Refining a minibinder against a DUF2190 protein

A methionine sits on a strand of the DUF2190 domain-containing protein from Burkholderiales, a greasy side chain with acidic residues close by on either side. It lies within the site approached here by a 93-residue minibinder. Nothing has been measured: every structure and outcome below comes from a prediction model.

Target sequence: MGISSLFRGRVAEAAIAAHLILKGGVGAMSCVVAAAATDKLLGTSDELDHVTGEMVDMSVSPIASVRLGGTVVAGDPLTSDANGKAIATTTTGNRIIGFAEVGGVLNDVITYLRAPGVI

Starting binder: SMLEKLKDEYDEIVKNRPNYGKGYVPYTEEQKPLARKEIPRLEREFKKIVKKIKKNGSVSKEDERKAIRIIIKISRVGSEKDLERLKKIMEEL

Predicted starting complex, target first:
């Protein structure tokens, strides 16, 4: 199974759907869905939806999954759109979760090579 | 069958608890109650997926991965009774 195998638990501070990009919340070891390419991106949620107060397993695996917010090709650096979906970026200063392993289109769940950083 | 595959996954996950997925960072003591609170909702979702498998012979890959993920999450923080309820769902529902 090409599914993530390395996770960190974080408390949901809002509703969090599956396979979205996460940033830290206000509390320690917390998370919310990322909403911008300049948010400090930590990882992606797993296969389960969560509500406020529940424990999210955030994937930090070298190969993880994310839902797309638009068309990407393999190798594209990936950042967050307003809904925590991955989009390709070439903008200096954007934060990334890594690089698309495969191409896809809006709302596909794809694998990506985890490489958090700033481009 | 997909149901037999799921039962095999359950057995493997439970056999290896709580160290399923080496490299996993365990929940803190403060996090464990939050994860346990989720168990009734996860169990209801698991039951829905198993009902689809029994009715249709299969479910989508997304639902299959969700079912496996539920077993993993409950195996990390749940009681033996919680695990037995999951097993019963697969065997009897």
């Amino acid at each position: 199974m090409g599914i993530s195998s390395l996770f960190r638990g974080r408390v949901a501070e809002a509703a969090i759907a599956a396979h979205l990009i996460l940033k830290g919340g206000v509390g320690a070891m917390s998370c919310v869905v990322a909403a911008a390419a300049t948010d400090k991106l930590l990882g992606t949620s797993d296969e389960l939806d969560h509500v406020t107060g529940e424990m999210v397993d955030m994937s930090v695996s070298p190969i993880a999954s994310v839902r797309l917010g638009g068309t990407v090709v393999a190798g594209d650096p990936l950042t967050s759109d307003a809904n925590g979906k991955a989009i390709a970026t070439t903008t200096t200063g954007n934060r990334i979760i890594g690089f698309a392993e495969v191409g896809g289109v809006l709302n596909d769940v794809i694998t990506y090579l985890r490489a958090p950083g700033v481009i | 069958s997909m149901l037999e595959k799921l039962k095999d996954e359950y057995d493997e996950i439970v056999k290896n608890r709580p160290n399923y997925g080496k490299g996993y960072v365990p929940y803190t003591e403060e996090q464990k109650p939050l994860a346990r609170k989720e168990i009734p909702r996860l169990e209801r979702e698991f039951k829905k997926i198993v009902k689809k498998i029994k009715k249709n012979g299969s479910v989508s890959k997304e639902d299959e991965r969700k079912a496996i993920r539920i077993i993993i999450k409950i195996s990390r923080v749940g009681s033996e009774k919680d695990l037995e309820r999951l097993k019963k769902i697969m065997e009897e529902l």

At the outset, a binder loop lies along target residues Phe7 to Gly9. The binder's second helix covers the target's methionine, Met55, and its third helix faces the target's Asp46, Glu47, Leu48 and Asp57.

The first round puts tryptophan in place of the binder's Leu34, which touches target Val11 and Met55, and asparagine in place of its Arg69, which forms salt bridges with target Asp46, Glu47 and Asp57. As a result, much predicted affinity is lost. The binder has no reliable placement, so there are no contacts to interpret. Crowding and lost charge pairing are both plausible causes.

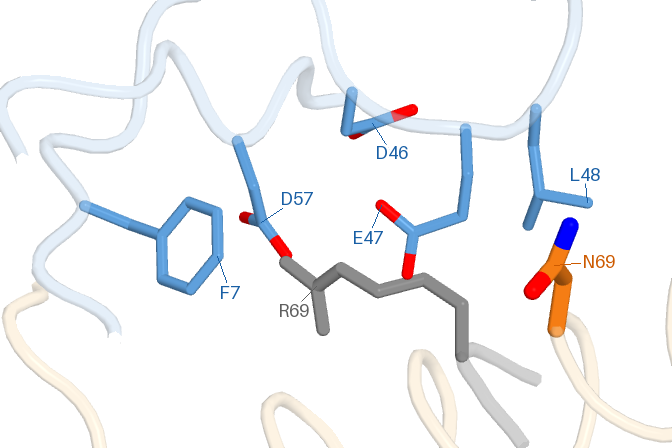
Asparagine (orange) in place of binder Arg69 (gray), with target Phe7, Asp46, Glu47, Leu48 and Asp57 in blue. Here and below, any dashes link polar atoms that lie close in one sampled model; the discussion ignores those that don't recur across predictions.

Next comes asparagine in place of Lys66, which rests against target Leu48 from the binder's third helix. When it is introduced, the modelled complex is weaker. Asparagine still touches Leu48, but the salt bridge from binder Glu62 to target Arg67 disappears. Giving up a positive charge beside an acidic target loop may also hurt.

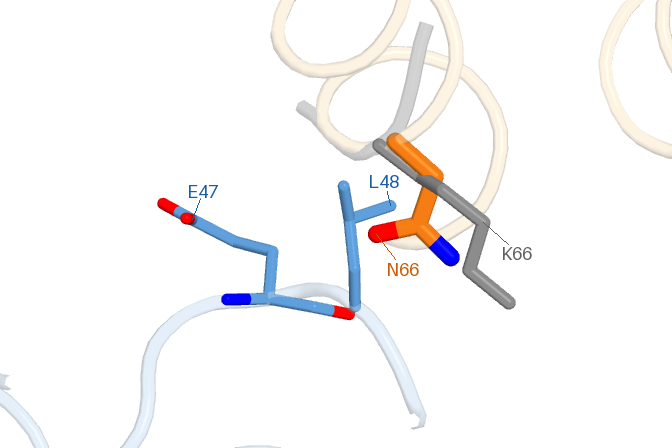
Asparagine in place of binder Lys66, beside target Glu47 and Leu48.

In the binder's loop, glycine goes in place of Val25, which leans on target Arg8. This leaves the predicted stability essentially unchanged, and valine stays. Glycine makes no lasting contact, and binder Pro26 takes over from Tyr24 against target Phe7. The Arg8 contact seems to be worth little.

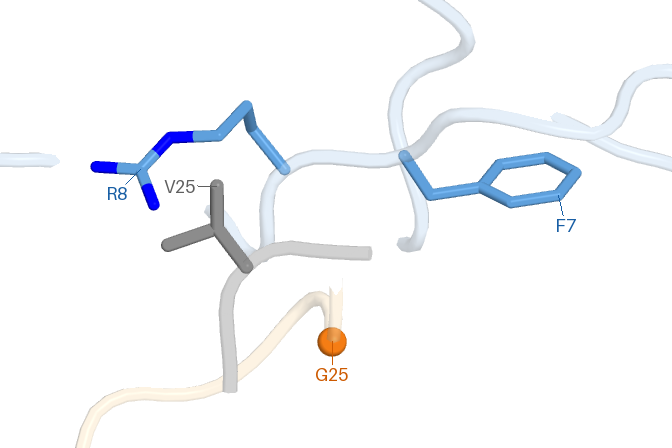
Glycine in place of binder Val25, near target Phe7 and Arg8.

Round four tries tyrosine in place of binder Gln31, which touches target Met55 and hydrogen-bonds to the Gly9 backbone, with lysine in place of Arg69 among the target's acids. Predicted binding stays about level, and neither is kept. Tyrosine hydrogen-bonds to target Asp57 instead, while lysine pairs with Asp46 and Asp57 but not Glu47. The replacements could each be neutral, or could cancel.

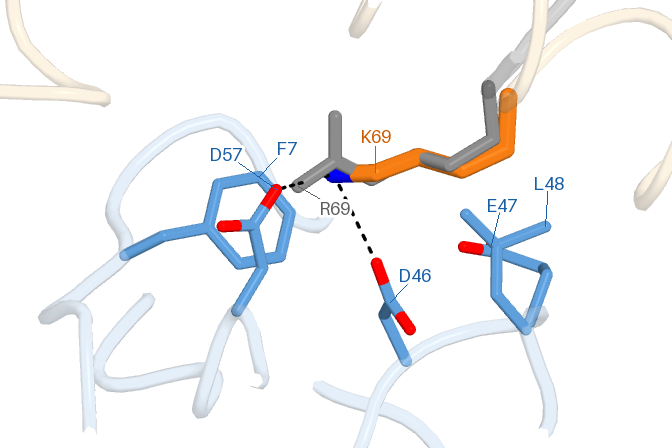
Lysine in place of binder Arg69, among target Asp46, Glu47, Leu48 and Asp57.

The binder's Tyr27 lies over target Gly9 and Met55 and hydrogen-bonds to Asp57, while its Ile70 touches target Leu48. With histidine in place of Tyr27 and tyrosine in place of Ile70, computed affinity is lost. Histidine retains only Met55, the new tyrosine still meets Leu48, and binder Glu62 parts from target Arg67. Either replacement could be responsible.

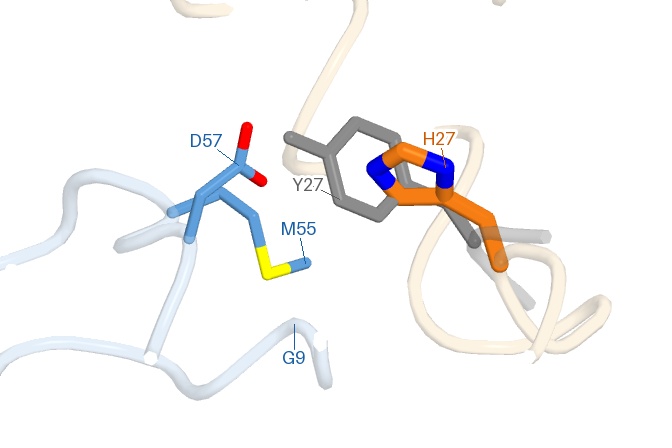
Histidine in place of binder Tyr27, with target Gly9, Met55 and Asp57.

On the binder's second helix, aspartate goes in place of Gln31 and arginine in place of Ala35, both neighbours of target Met55. The pair leaves the modelled complex about as stable as before and is set aside. Arginine reaches target Asp57, but aspartate lacks glutamine's bond to the Gly9 backbone, and the binder's loop sheds some packing. Gains and losses may balance.

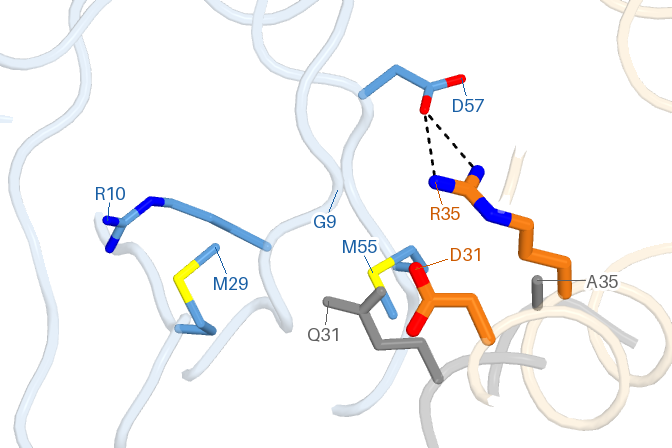
Aspartate in place of binder Gln31 and arginine in place of Ala35, near target Gly9, Met55 and Asp57.

Round seven has only threonine in place of binder Tyr27, removing the ring that meets target Gly9, Met55 and Asp57. Predicted binding more or less stays put, and the starting design stands. Threonine has no stable hold on the target, so the ring appears dispensable here. That casts some suspicion on the tyrosine at binder position 70 in round five, though histidine need not behave like threonine.

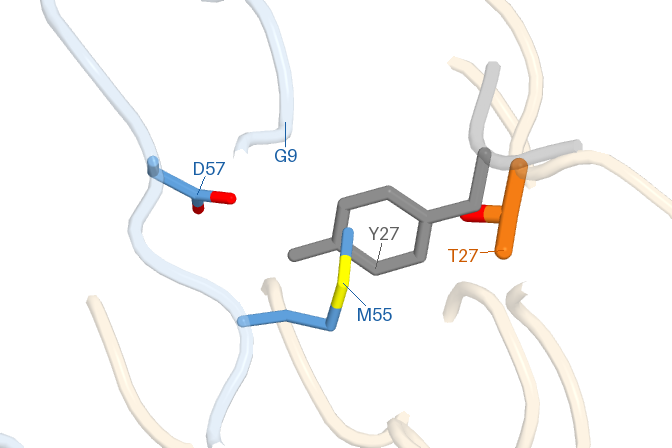
Threonine in place of binder Tyr27, with target Gly9, Met55 and Asp57.

Now lysine goes in place of Asn19, a binder loop residue off the interface, and also in place of Arg69, the partner of target Asp46, Glu47 and Asp57. Predicted binding goes up, making this the best design so far. Lys19 makes no steady contact, while Lys69 packs against Asp46 and Asp57 and pairs with their charges. Its compact charged tip may suit these aspartates, but the credit cannot be divided between the replacements.

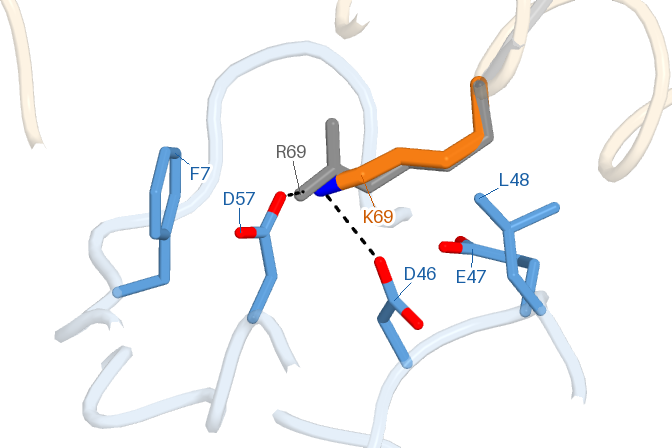
Lysine in place of binder Arg69, with target Phe7, Asp46, Glu47 and Asp57.

With both lysines retained, glutamine goes in place of binder Glu38, which hydrogen-bonds to target His50 and the Met55 backbone and sits close to Glu54. Predicted affinity is gained, and the replacement is carried forward. Glutamine gives up His50 but keeps the backbone bond and lies against Glu54 and Met55. The likely benefit is relief of repulsion between neighbouring negative charges, with hardly any change in shape.

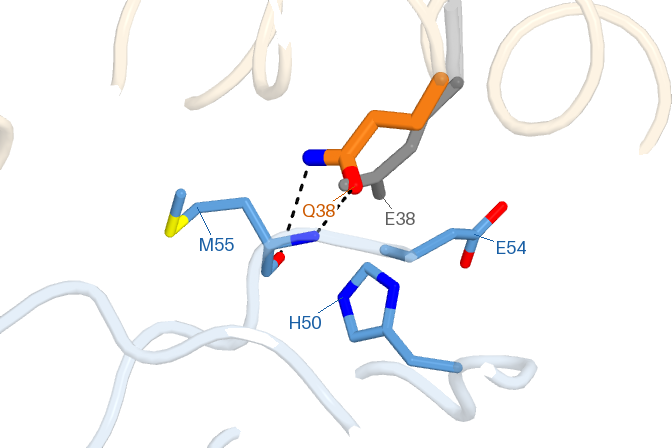
Glutamine in place of binder Glu38, beside target His50, Glu54 and Met55.

Round ten puts leucine in place of binder Lys69, paired with target Asp46 and Asp57, and tyrosine in place of binder Arg76, also paired with Asp57. When these are introduced, the predicted complex is far weaker. Leucine still packs against the target's acidic loop, while tyrosine only grazes Phe7 and Asp57. Covering carboxylates while removing their positive partners is probably costly.

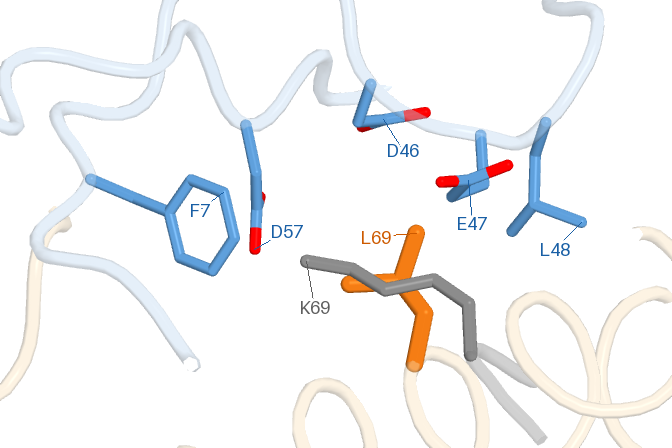
Leucine in place of binder Lys69, among target Phe7, Asp46, Glu47, Leu48 and Asp57.

Alanine then goes in place of binder Tyr27, still against target Gly9, Met55 and Asp57, with threonine in place of binder Ile68, which has no regular target partner. This greatly destabilizes the modelled complex. Alanine just brushes Met55, and the binder's loop rearranges along target Phe7. Since losing the ring was tolerated earlier, threonine may be unsettling the third helix, although alanine cannot be cleared.

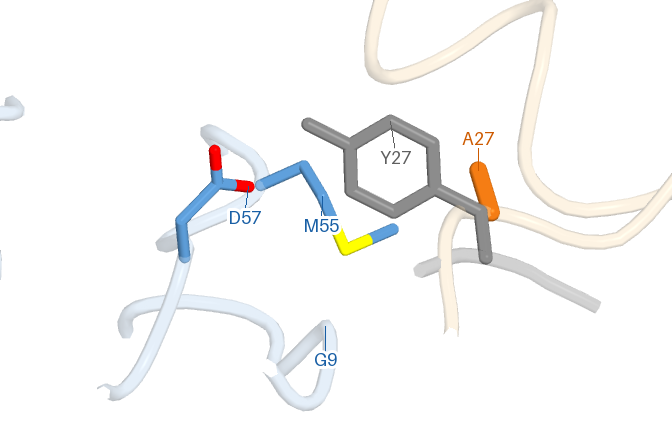
Alanine in place of binder Tyr27, with target Gly9, Met55 and Asp57.

Round twelve combines tyrosine in place of binder Gln31, bonded to the target's Gly9 backbone, with histidine in place of binder Arg41, which holds target Glu54 and the Asp49 backbone. Predicted binding goes down sharply. The binder shifts, tyrosine settles against target Val11, Met29 and Met55, and histidine scarcely reaches Glu54. That tyrosine was tolerated in round four, in different company, so losing arginine's reach and charge is the likelier cause.

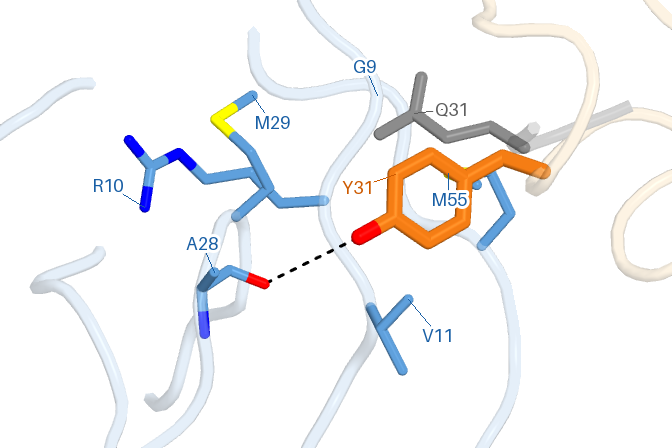
Tyrosine in place of binder Gln31, near target Gly9, Val11, Met29 and Met55.

On the binder's third helix, arginine goes in place of Glu64, which is off the interface, and methionine in place of Lys73, which touches target Leu48 and bonds to His50, Asp57 and the Met55 backbone. As a result, computed affinity is gained, and both join the best design so far. Methionine keeps only Leu48 and Arg64 makes no lasting contact, but binder Arg65 now pairs with target Glu47, and binder Arg41 meets target Val51. Methionine may be cheaper to bury than lysine, or the charge reversal at position 64 may suit the acidic target.

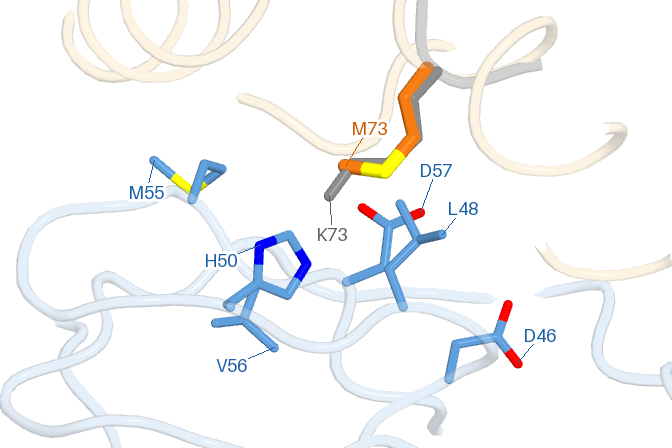
Methionine in place of binder Lys73, near target Leu48, His50, Met55 and Asp57.

Next is asparagine in place of binder Gln38, which touches target Glu54 and Met55 and bonds to the latter's backbone. With it, the predicted complex is scarcely different, and glutamine stays. The shorter amide preserves the backbone bond and the Glu54 contact, suggesting that neutral hydrogen bonding matters more than exact length.

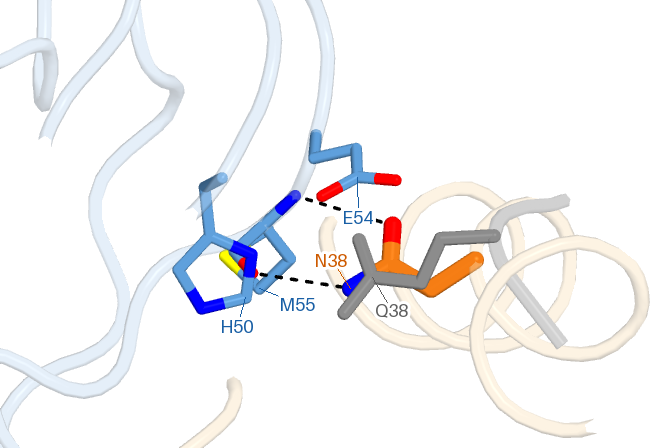
Asparagine in place of binder Gln38, beside target His50, Glu54 and Met55.

Round fifteen puts tryptophan in place of binder Lys69, the partner of target Asp46 and Asp57. The replacement destabilizes the modelled complex. The ring touches all of lysine's target neighbours plus Phe7, and hydrogen-bonds to Asp57, but forms no salt bridge. Broader packing apparently cannot make up for the missing charge.

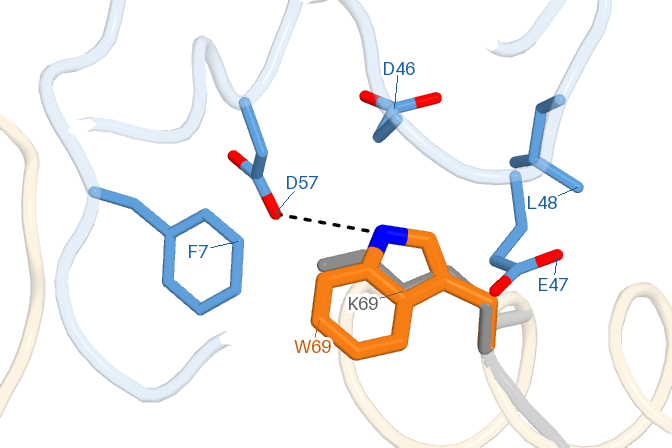
Tryptophan in place of binder Lys69, among target Phe7, Asp46, Glu47, Leu48 and Asp57.

Lysine now goes in place of binder Tyr24, which covers target Leu6 and Phe7 and bonds to the Phe7 backbone, with tyrosine in place of binder Gln38, bonded to the target's Met55 backbone. Predicted binding goes down. Lysine finds no steady partner, and the new tyrosine lies against target Val51, Gly53 and Glu54. Each position forfeits its backbone bond, and either loss could matter.

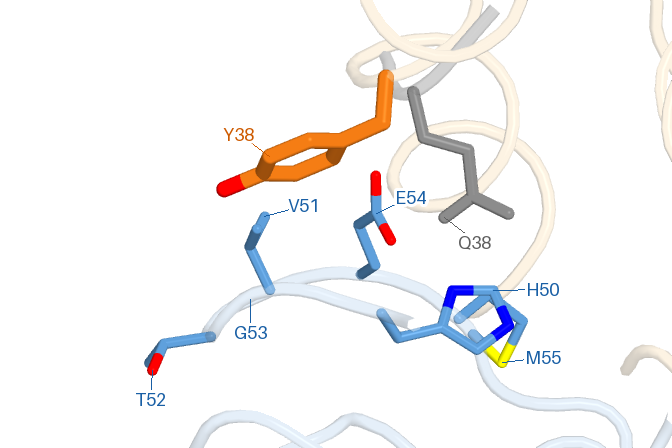
Tyrosine in place of binder Gln38, near target Val51, Gly53, Glu54 and Met55.

Round seventeen has methionine in place of binder Glu43, off the interface on the second helix, and arginine in place of binder Lys69, paired with target Asp46 and Asp57. Predicted affinity is lost. Arginine pairs with those aspartates and Glu47, but binder Arg65 loses its own bridge to Glu47 and its contact with target Met1. The arginines may be competing, though methionine could also contribute.

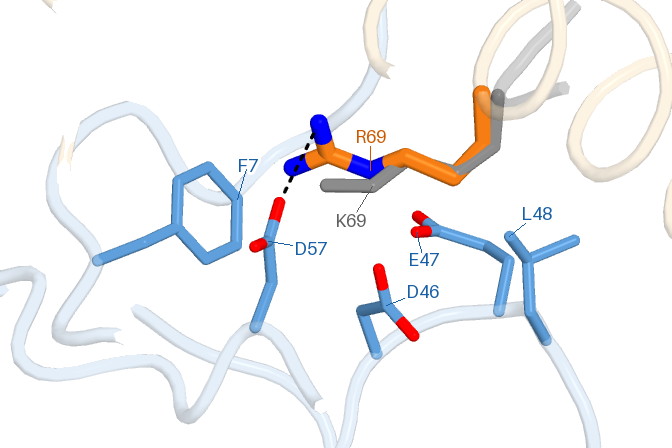
Arginine in place of binder Lys69, among target Phe7, Asp46, Glu47, Leu48 and Asp57.

The best design overall comes from round thirteen and is predicted to bind far better than the start. It carries lysine in place of Asn19, glutamine in place of Glu38, arginine in place of Glu64, lysine in place of Arg69 and methionine in place of Lys73.

Final binder: SMLEKLKDEYDEIVKNRPKYGKGYVPYTEEQKPLARKQIPRLEREFKKIVKKIKKNGSVSKEDRRKAIKIIIMISRVGSEKDLERLKKIMEEL

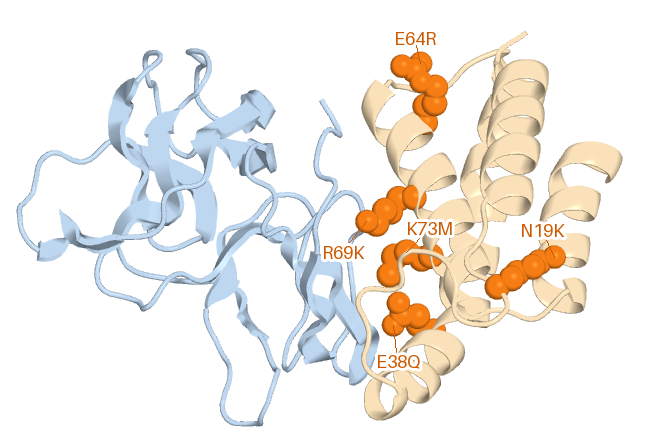
The whole final complex, with the target pale blue, the binder pale orange and side chains that differ from the start as orange spheres.

The predictions favor a binder that meets this target's acids with well-placed positive charges: lysine at position 69 for Asp46 and Asp57, lysine at 66 near Asp49, and arginines at 41, 65 and 76 for Glu54, Glu47 and Asp57 respectively. Only the lysines are backed by single replacements. Charge is not needed everywhere, since the best design has methionine at 73, joining its Ile70 against target Leu48. Beside target Glu54, binder position 38 does best with a neutral amide that bonds to the Met55 backbone.

The favored design also surrounds target Met55 with its own Gln31, Leu34 and Ala35, and holds the target backbone at Phe7 and Gly9 through its Tyr24 and Pro26. The predictions argue against an acid at binder position 38 or an uncharged residue at 69, however well it packs, and more tentatively against large rings at 34, 38, 70 and 76 or a shorter side chain at 41.